# Mutational analysis of a nanobody designed against a DUF779 domain-containing protein

The target was a DUF779 domain-containing protein from Bacteroidota.

Target sequence: MIARVKMTEITANAVKQLQEKHGELFFFQSGGCCEGSQPLLYEKGSFYVGSRDVLLGNVNGCDYYMSPTEFKYWQYTELTIDAVPGVGVGGFSLESTIGLTFVTKSRLFTEEELVELNKLENSIAKI

Starting nanobody, numbered sequentially along the chain: QVQLVESGGGLVQPGRSLRLSCAASGYTVRYLALAWYRQAPGKQRELVASIAIGGTTNYADSVKGRFTISRDNGKNTVYLQMNSLKPEDTAVYYCNVFGTDYWGQGTQVTVSS

Structure prediction before any mutation:
Amino acid sequence: MIARVKMTEITANAVKQLQEKHGELFFFQSGGCCEGSQPLLYEKGSFYVGSRDVLLGNVNGCDYYMSPTEFKYWQYTELTIDAVPGVGVGGFSLESTIGLTFVTKSRLFTEEELVELNKLENSIAKI
Amino acid sequence: QVQLVESGGGLVQPGRSLRLSCAASGYTVRYLALAWYRQAPGKQRELVASIAIGGTTNYADSVKGRFTISRDNGKNTVYLQMNSLKPEDTAVYYCNVFGTDYWGQGTQVTVSS
């Protein structure tokens, strides 16, 4: 099934470890100055998600949000969350507590994938 | 796959203008966020300008008011209009699908007396 966000196995293992310690978690990706943004992992309730923020999906039990400004840049790309050793510039993102920094890799969706994604997201938005 | 080809670079005197083109093939530019980067010898590649899907633009402070990024969907091309060029603008200019590893080959811009 087509999805906007996925993660590597090293990231999935880190998220599972942090979920066991901290409970319910979510990702938020906001824009950085002049460079691509990085995903930040938060405990649910510790960070405000605005009504205009875009939900990209749920990955390994974590909702993934993006600011509307960032979505204008990433709308047609598939994002993969990877993890590397070290403490990055993402501030107090939870993976830093276990010596990791989350990073993104990206690729363009094919036009066929975009059609499929649009159908899926329209069916989900039905109320 | 998307391919990007830059053109329009050259040697110009300070205060003059150049227009760079980034022609895309294999993907429609209307679905792309595109950026211009530049790299001077011995320097890191830096973001110069970007254009989001839907047309919102962003600029590095060093080029604001002098450079303009634009998109022509009919020609599948993004442009960088560079006015009031300065010697510090000398670099290889690269077109990039923002946030991805899809890059053009670059075009040299040299601003010199």

All structures and outcomes described here were predicted by computation, and none was measured experimentally.

## 1. Y27V

The CDR1 mutation Y27V was predicted to destabilize the complex severely relative to the starting design, the initial template. The binder's Tyr27 had packed against target Leu108 and hydrogen-bonded to the backbone of target Phe109. With valine, no reliable pose emerged, suggesting that a short side chain could not replace the reach and surface of the aromatic ring.

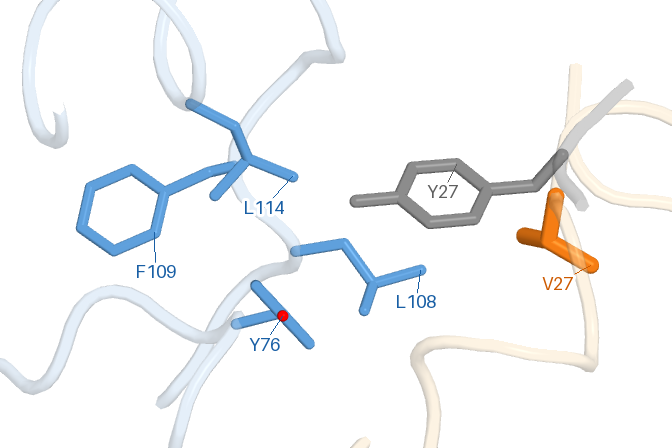
Y27V laid onto the template pose near target Leu108 and Phe109, with the old side chain gray, the new one orange and target residues blue. Dashes in these pictures mark polar contacts in a single prediction; the description keeps to bonds found in a majority of the models.

## 2. L32R

L32R, also in CDR1, underperformed the template by a wide margin in silico. The original leucine made a hydrophobic contact with target Leu108, whereas the variant could not be placed with confidence. A long, charged side chain was probably a poor match for this nonpolar site.

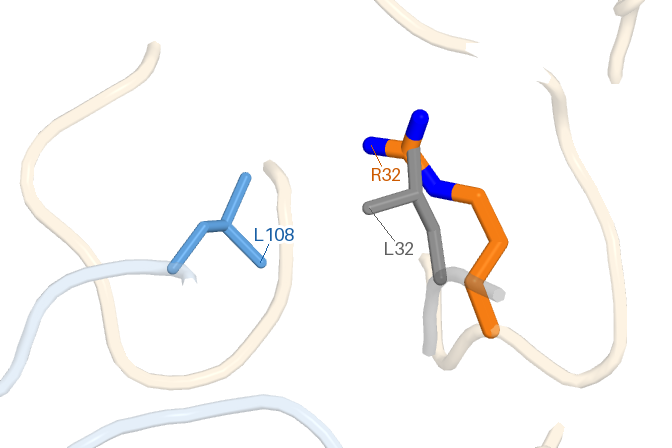
L32R laid onto the template pose beside target Leu108.

## 3. A33P

The A33P variant was expected to be a much weaker binder. Ala33 of CDR1 had rested against Tyr73 in a target helix, and proline left no dependable binding mode. Proline restricts the backbone and lacks an amide hydrogen, so it may have distorted the end of the loop.

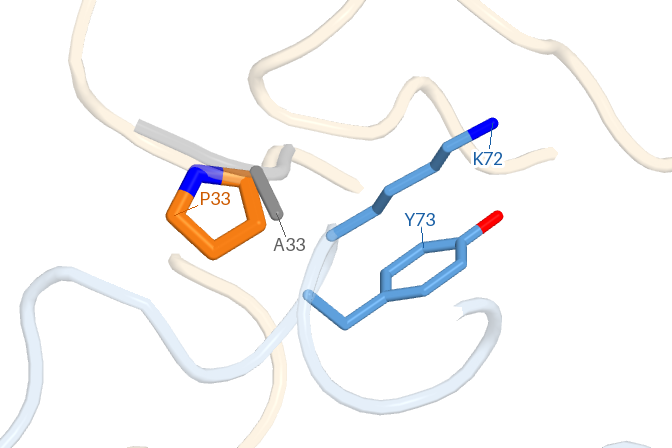
A33P laid onto the template pose near target Lys72 and Tyr73.

## 4. S50E+I51V+Y102D

S50E+I51V+Y102D fell far short of the template in silico. In CDR2, Ser50 had packed against and hydrogen-bonded to target Tyr73, which Ile51 only grazed, while Tyr102 of CDR3 had lain against target Leu108. The variant's placement was uncertain. Introducing carboxylates beside largely nonpolar surfaces may have been costly, but the three mutations could not be separated.

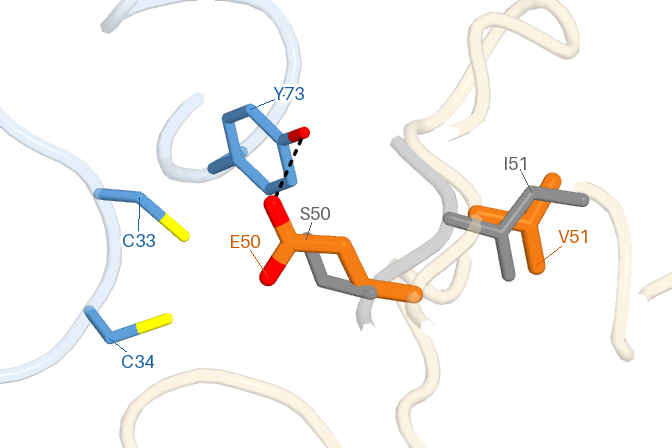
S50E and I51V near target Cys33, Cys34 and Tyr73.

## 5. L32F

L32F was predicted to be strongly destabilizing. Although phenylalanine preserved the hydrophobic character of the side chain facing target Leu108, no credible pose was found. Together with L32R, this suggested that the position had little room for anything larger than leucine.

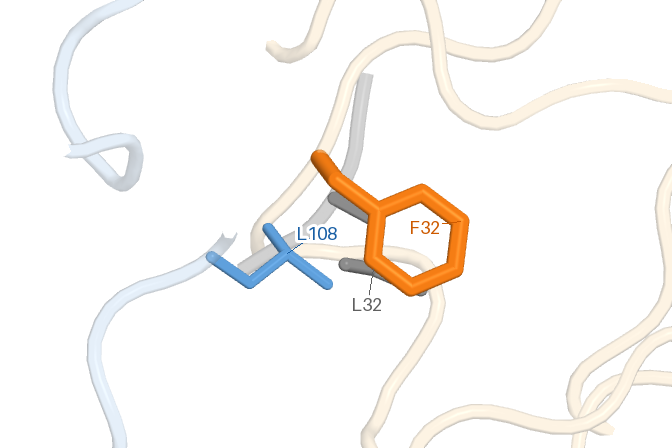
L32F beside target Leu108.

## 6. A33N

A33N outperformed the template in silico. Where alanine had simply packed on target Tyr73, asparagine hydrogen-bonded to that residue's backbone and packed against the target's loop residues Cys33 and Cys34. A compact amide appeared well suited to reaching a main-chain polar group in a confined space.

The pose also shifted. The binder's Leu47, Ala52 and Ile53 gained contacts with target Glu35, Cys33 and Tyr73, respectively, while its Ser50 lost both packing and hydrogen bonding with Tyr73, and Ala52 moved off target Lys72. The benefit may therefore have come partly from repositioning. This variant became the template.

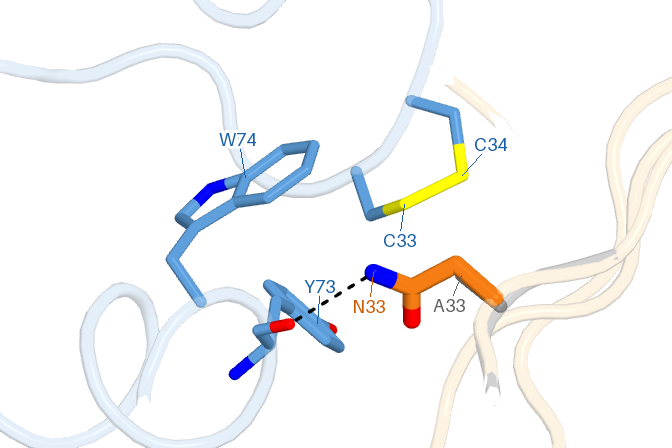
A33N near target Cys33, Cys34, Tyr73 and Trp74, with the old binder laid onto the new pose.

## 7. R30E+N33A+A52L

R30E+N33A+A52L was expected to bind far more weakly than the new template, and it yielded no trustworthy pose. The binder's Arg30 had made no persistent target contact, but the reversion at position 33 removed the amide that bonded to the backbone of target Tyr73. Leucine also added bulk where Ala52 had fitted against target Cys33 and Tyr73. Any of the three may have contributed.

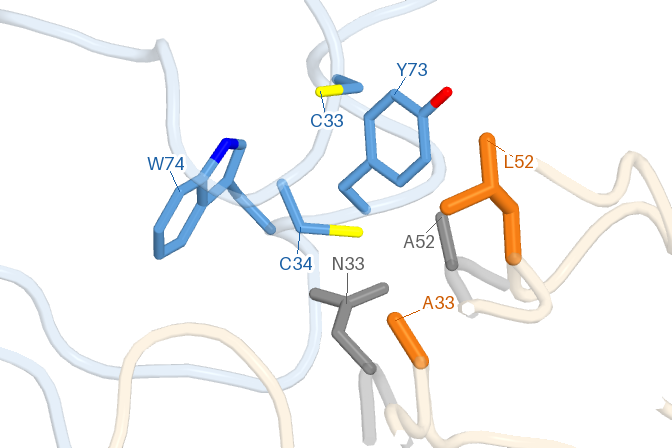
N33A and A52L near target Cys33, Cys34, Tyr73 and Trp74.

## 8. I53L

The conservative CDR2 mutation I53L underperformed heavily in silico. Ile53 had packed across target Lys72, Tyr73 and Tyr76, yet its isomer gave no well-defined complex. Because the two residues differ mainly in branching, the site probably depended on shape as well as hydrophobicity.

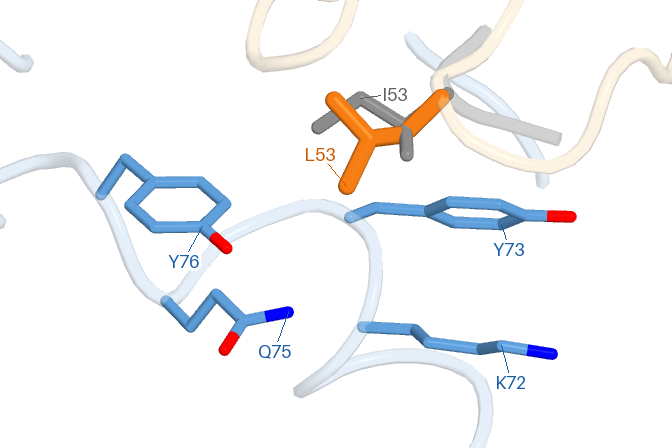
I53L near target Lys72, Tyr73 and Tyr76.

## 9. N33G+A52Y+I53V

A large destabilization was predicted for N33G+A52Y+I53V, whose binding mode remained unresolved. Glycine removed the side chain bonded to the backbone of target Tyr73, tyrosine placed a ring where a methyl group had met target Cys33 and Tyr73, and valine shortened the side chain spanning target Lys72, Tyr73 and Tyr76. No single cause could be assigned.

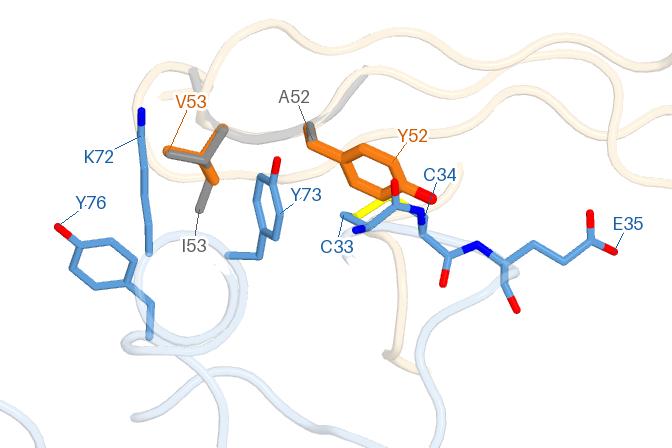
A52Y and I53V laid onto the template pose near target Cys33, Lys72, Tyr73 and Tyr76.

## 10. G54E

The G54E variant was expected to be a far weaker binder. Gly54 of CDR2 had only brushed target Lys72, whereas glutamate packed on and hydrogen-bonded to target Tyr73. Meanwhile, the binder's Asn33 lost contact with target Cys34. These changes did not readily explain so large a penalty, although the loop may have needed the conformational freedom of glycine.

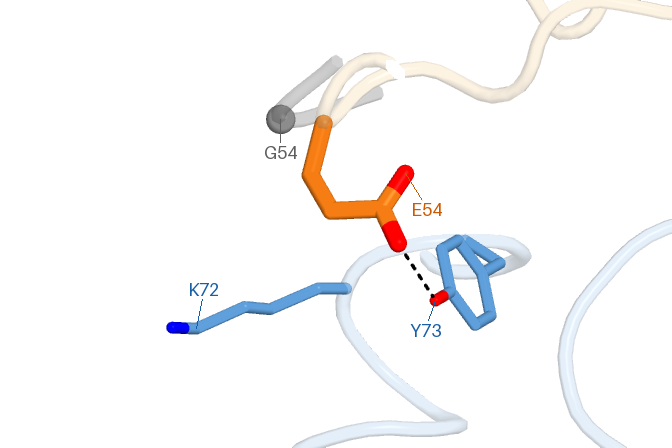
G54E near target Lys72 and Tyr73.

## 11. A52P+I53R+T100Y

A52P+I53R+T100Y greatly underperformed in silico and could not be positioned reliably. It altered the binder's Ala52, which had packed on target Cys33 and Tyr73, its Ile53, which had covered target Lys72, Tyr73 and Tyr76, and its Thr100, which had met target Ser106. Backbone strain, a positive charge near Lys72 and crowding in CDR3 were all plausible, but none was tested alone.

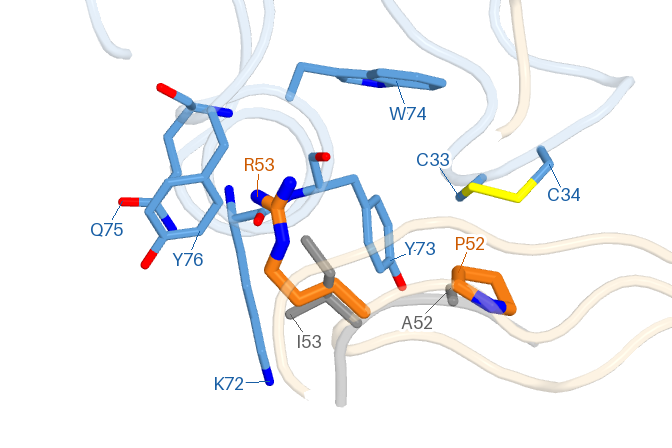
A52P and I53R laid onto the template pose near target Cys33, Lys72, Tyr73 and Tyr76.

## 12. N58I

N58I was predicted to destabilize the complex. Both asparagine and isoleucine at this CDR2 position made only marginal contact with target Cys33, and the binder's Asn33 lost its packing on target Cys34. The mutation thus removed a polar group without gaining appreciable hydrophobic contact, which may account for the decline.

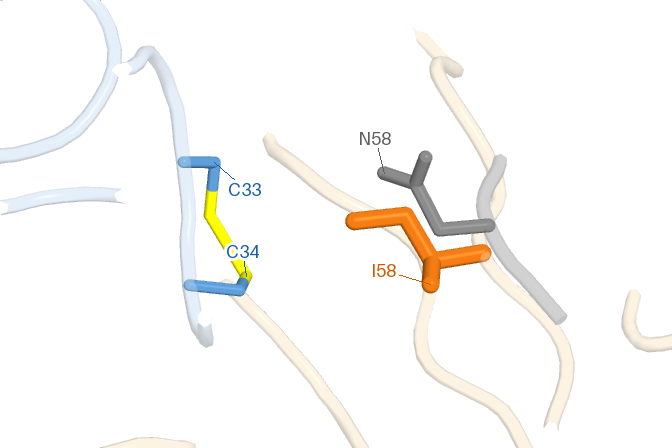
N58I near target Cys33 and Cys34.

## 13. N33Y

Much weaker binding was expected for N33Y. The binder's asparagine had fitted against target Cys33 and Cys34 while bonding to the backbone of target Tyr73, and tyrosine produced no convincing pose. A site that accommodated alanine and asparagine was probably too narrow for an aromatic ring.

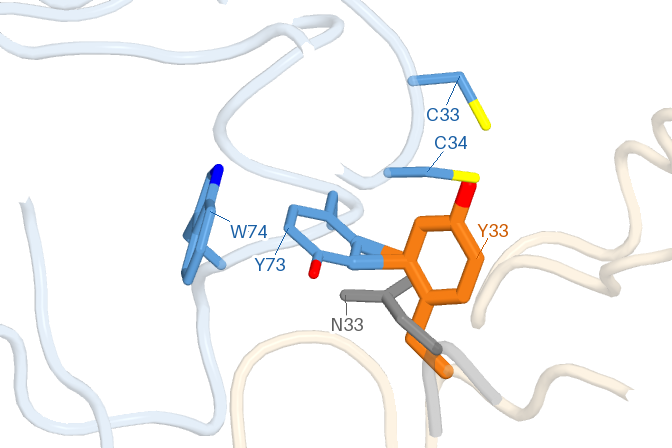
N33Y near target Cys33, Cys34, Tyr73 and Trp74.

## 14. D101E

D101E, in CDR3, underperformed the template in silico. Aspartate had made no consistent contact with the target, and the longer glutamate only skimmed target Ser106. The charge was unchanged, and the contacts offered no clear explanation.

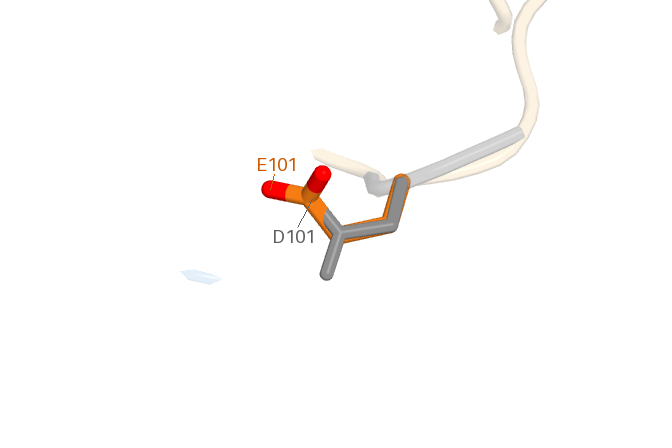
D101E, with no target residue close enough to be drawn.

## 15. I53D

I53D was predicted to destabilize the complex greatly. In place of isoleucine's packing on target Lys72, Tyr73 and Tyr76, aspartate made only glancing contact with Lys72, Gln75 and Tyr76. A short, charged side chain evidently could not reproduce the nonpolar fit.

The pose shifted as well. The binder's Asn33 left target Cys33 and Cys34, and its Leu47 left target Glu35. New contacts formed, with binder Tyr27 on target Glu111, binder Phe98 on target Cys33 and binder Asn33 bonded to the backbone of target Lys72, but they apparently did not compensate.

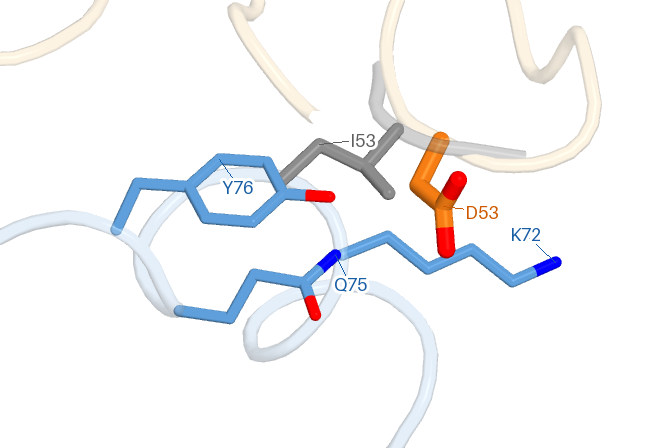
I53D near target Lys72, Gln75 and Tyr76, with the old binder laid onto the new pose.

## 16. G99N

The CDR3 mutation G99N was predicted to stabilize the complex. Gly99 had hydrogen-bonded through its backbone to both the backbone and side chain of Ser106, in a target strand. Asparagine retained these interactions, added side-chain hydrogen bonds to target Ser106 and Thr104, including the Thr104 backbone, and packed on target Trp74 and Ser106.

An amide can both donate and accept hydrogen bonds, which probably suited this hydroxyl-bearing stretch and outweighed the loss of contact between binder Asn33 and target Cys34. The variant, carrying A33N+G99N, became the template.

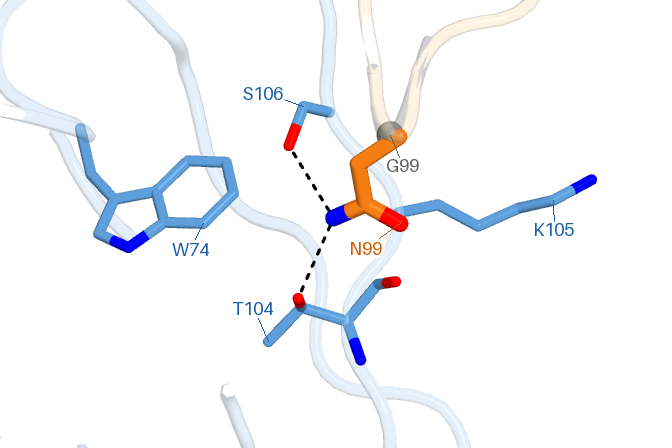
G99N near target Trp74, Thr104 and Ser106.

## 17. T28S+F98Y+D101E

T28S+F98Y+D101E was expected to be a stronger binder than that template. Neither residue at binder position 28 engaged the target steadily, and both acids at position 101 lay at the fringe of target Ser106. Tyr98 kept the packing of Phe98 on target Cys34 and Trp74 but not on Glu35, and the binder's Asn99 lost contact with Trp74.

The contacts did not explain the gain, and no mutation could be credited individually. D101E alone had been unfavorable on the previous template, so its effect was either offset or dependent on context. All three mutations were carried forward.

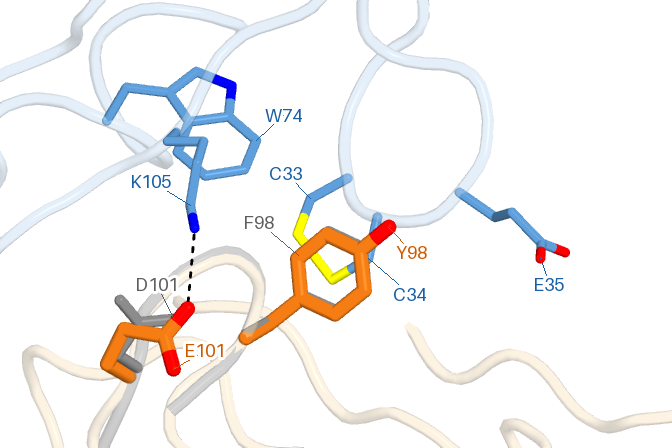
F98Y and D101E with target Cys34, Glu35, Trp74 and Lys105.

## 18. N33Y

On the updated template, N33Y underperformed sharply in silico. The binder's Asn33 had still packed on target Cys33 and bonded to the backbone of target Tyr73, and tyrosine again left the pose uncertain. The intervening mutations had apparently made no room for a ring.

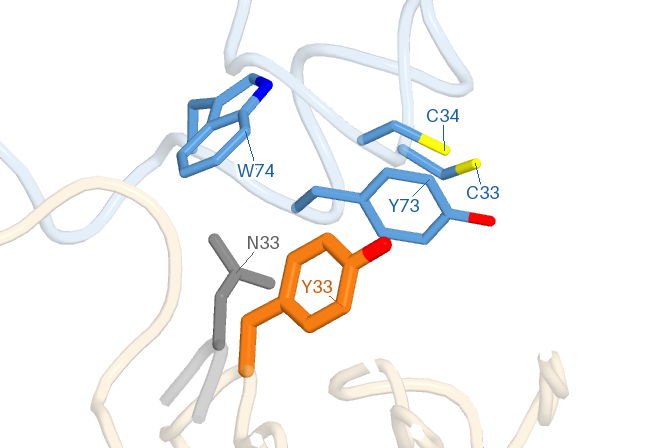
N33Y on the updated template, near target Cys33, Cys34, Tyr73 and Trp74.

## 19. Y27N

The Y27N variant was expected to bind much more weakly, and no reliable complex was obtained. In this template, the binder's Tyr27 packed on target Leu108 without its original hydrogen bond to target Phe109. Since both nonpolar valine and polar asparagine fared poorly, the large aromatic surface was probably the important feature.

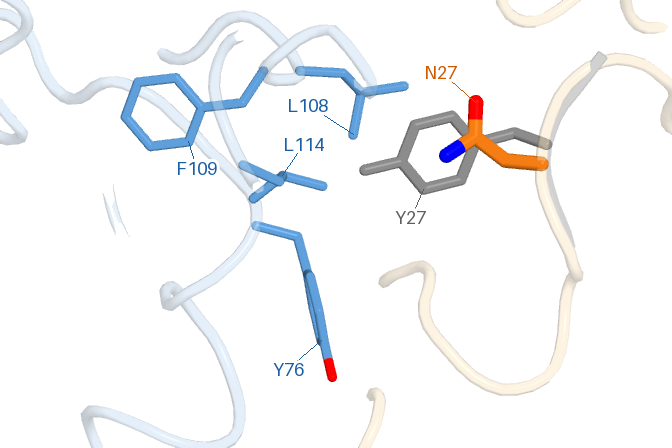
Y27N laid onto the template pose near target Leu108 and Phe109.

## Final design and interface preferences

The best design was variant 17, carrying T28S+A33N+F98Y+G99N+D101E. It far outperformed the starting nanobody in silico, and its interface was predicted with confidence.

Final sequence: QVQLVESGGGLVQPGRSLRLSCAASGYSVRYLNLAWYRQAPGKQRELVASIAIGGTTNYADSVKGRFTISRDNGKNTVYLQMNSLKPEDTAVYYCNVYNTEYWGQGTQVTVSS

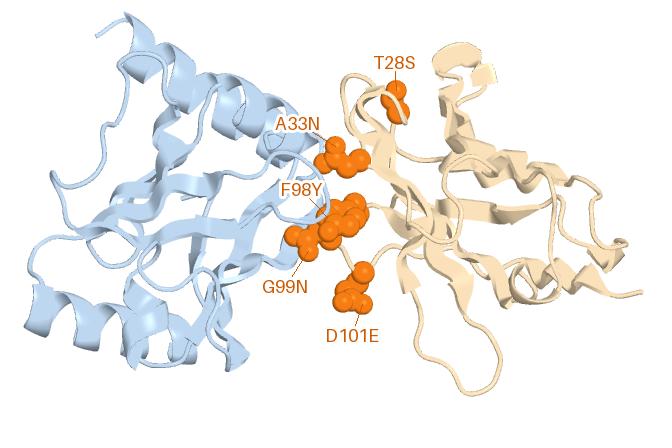
The final complex, with the target pale blue, the binder pale orange and side chains that differ from the start as orange spheres.

The predictions favored nonpolar packing around target Leu108, supplied by binder Val2, Tyr27, Leu32, Val97 and Tyr102, with a large ring preferred at position 27 and leucine at 32. Further along that target strand, they favored asparagine at binder position 99, hydrogen-bonded to Thr104 and Ser106.

Between the target's Tyr73 helix and Cys33 loop, the preferred arrangement was a compact amide at binder position 33, isoleucine at 53 against target Tyr73 and Tyr76, and glycine at 54. Binder Asn58 bonded to the backbone of target Cys33, and an aromatic residue at 98 covered target Cys34 and Trp74. Alanine seemed the safer choice at 52, although its replacements were tested only in combination.

The predictions disfavored smaller residues at binder position 27, larger ones at 32, proline or tyrosine at 33, leucine or aspartate at 53, glutamate at 54 and isoleucine at 58. Overall, they favored preserving the close-fitting hydrophobic side chains and adding small amides where target backbone or hydroxyl groups lay within reach.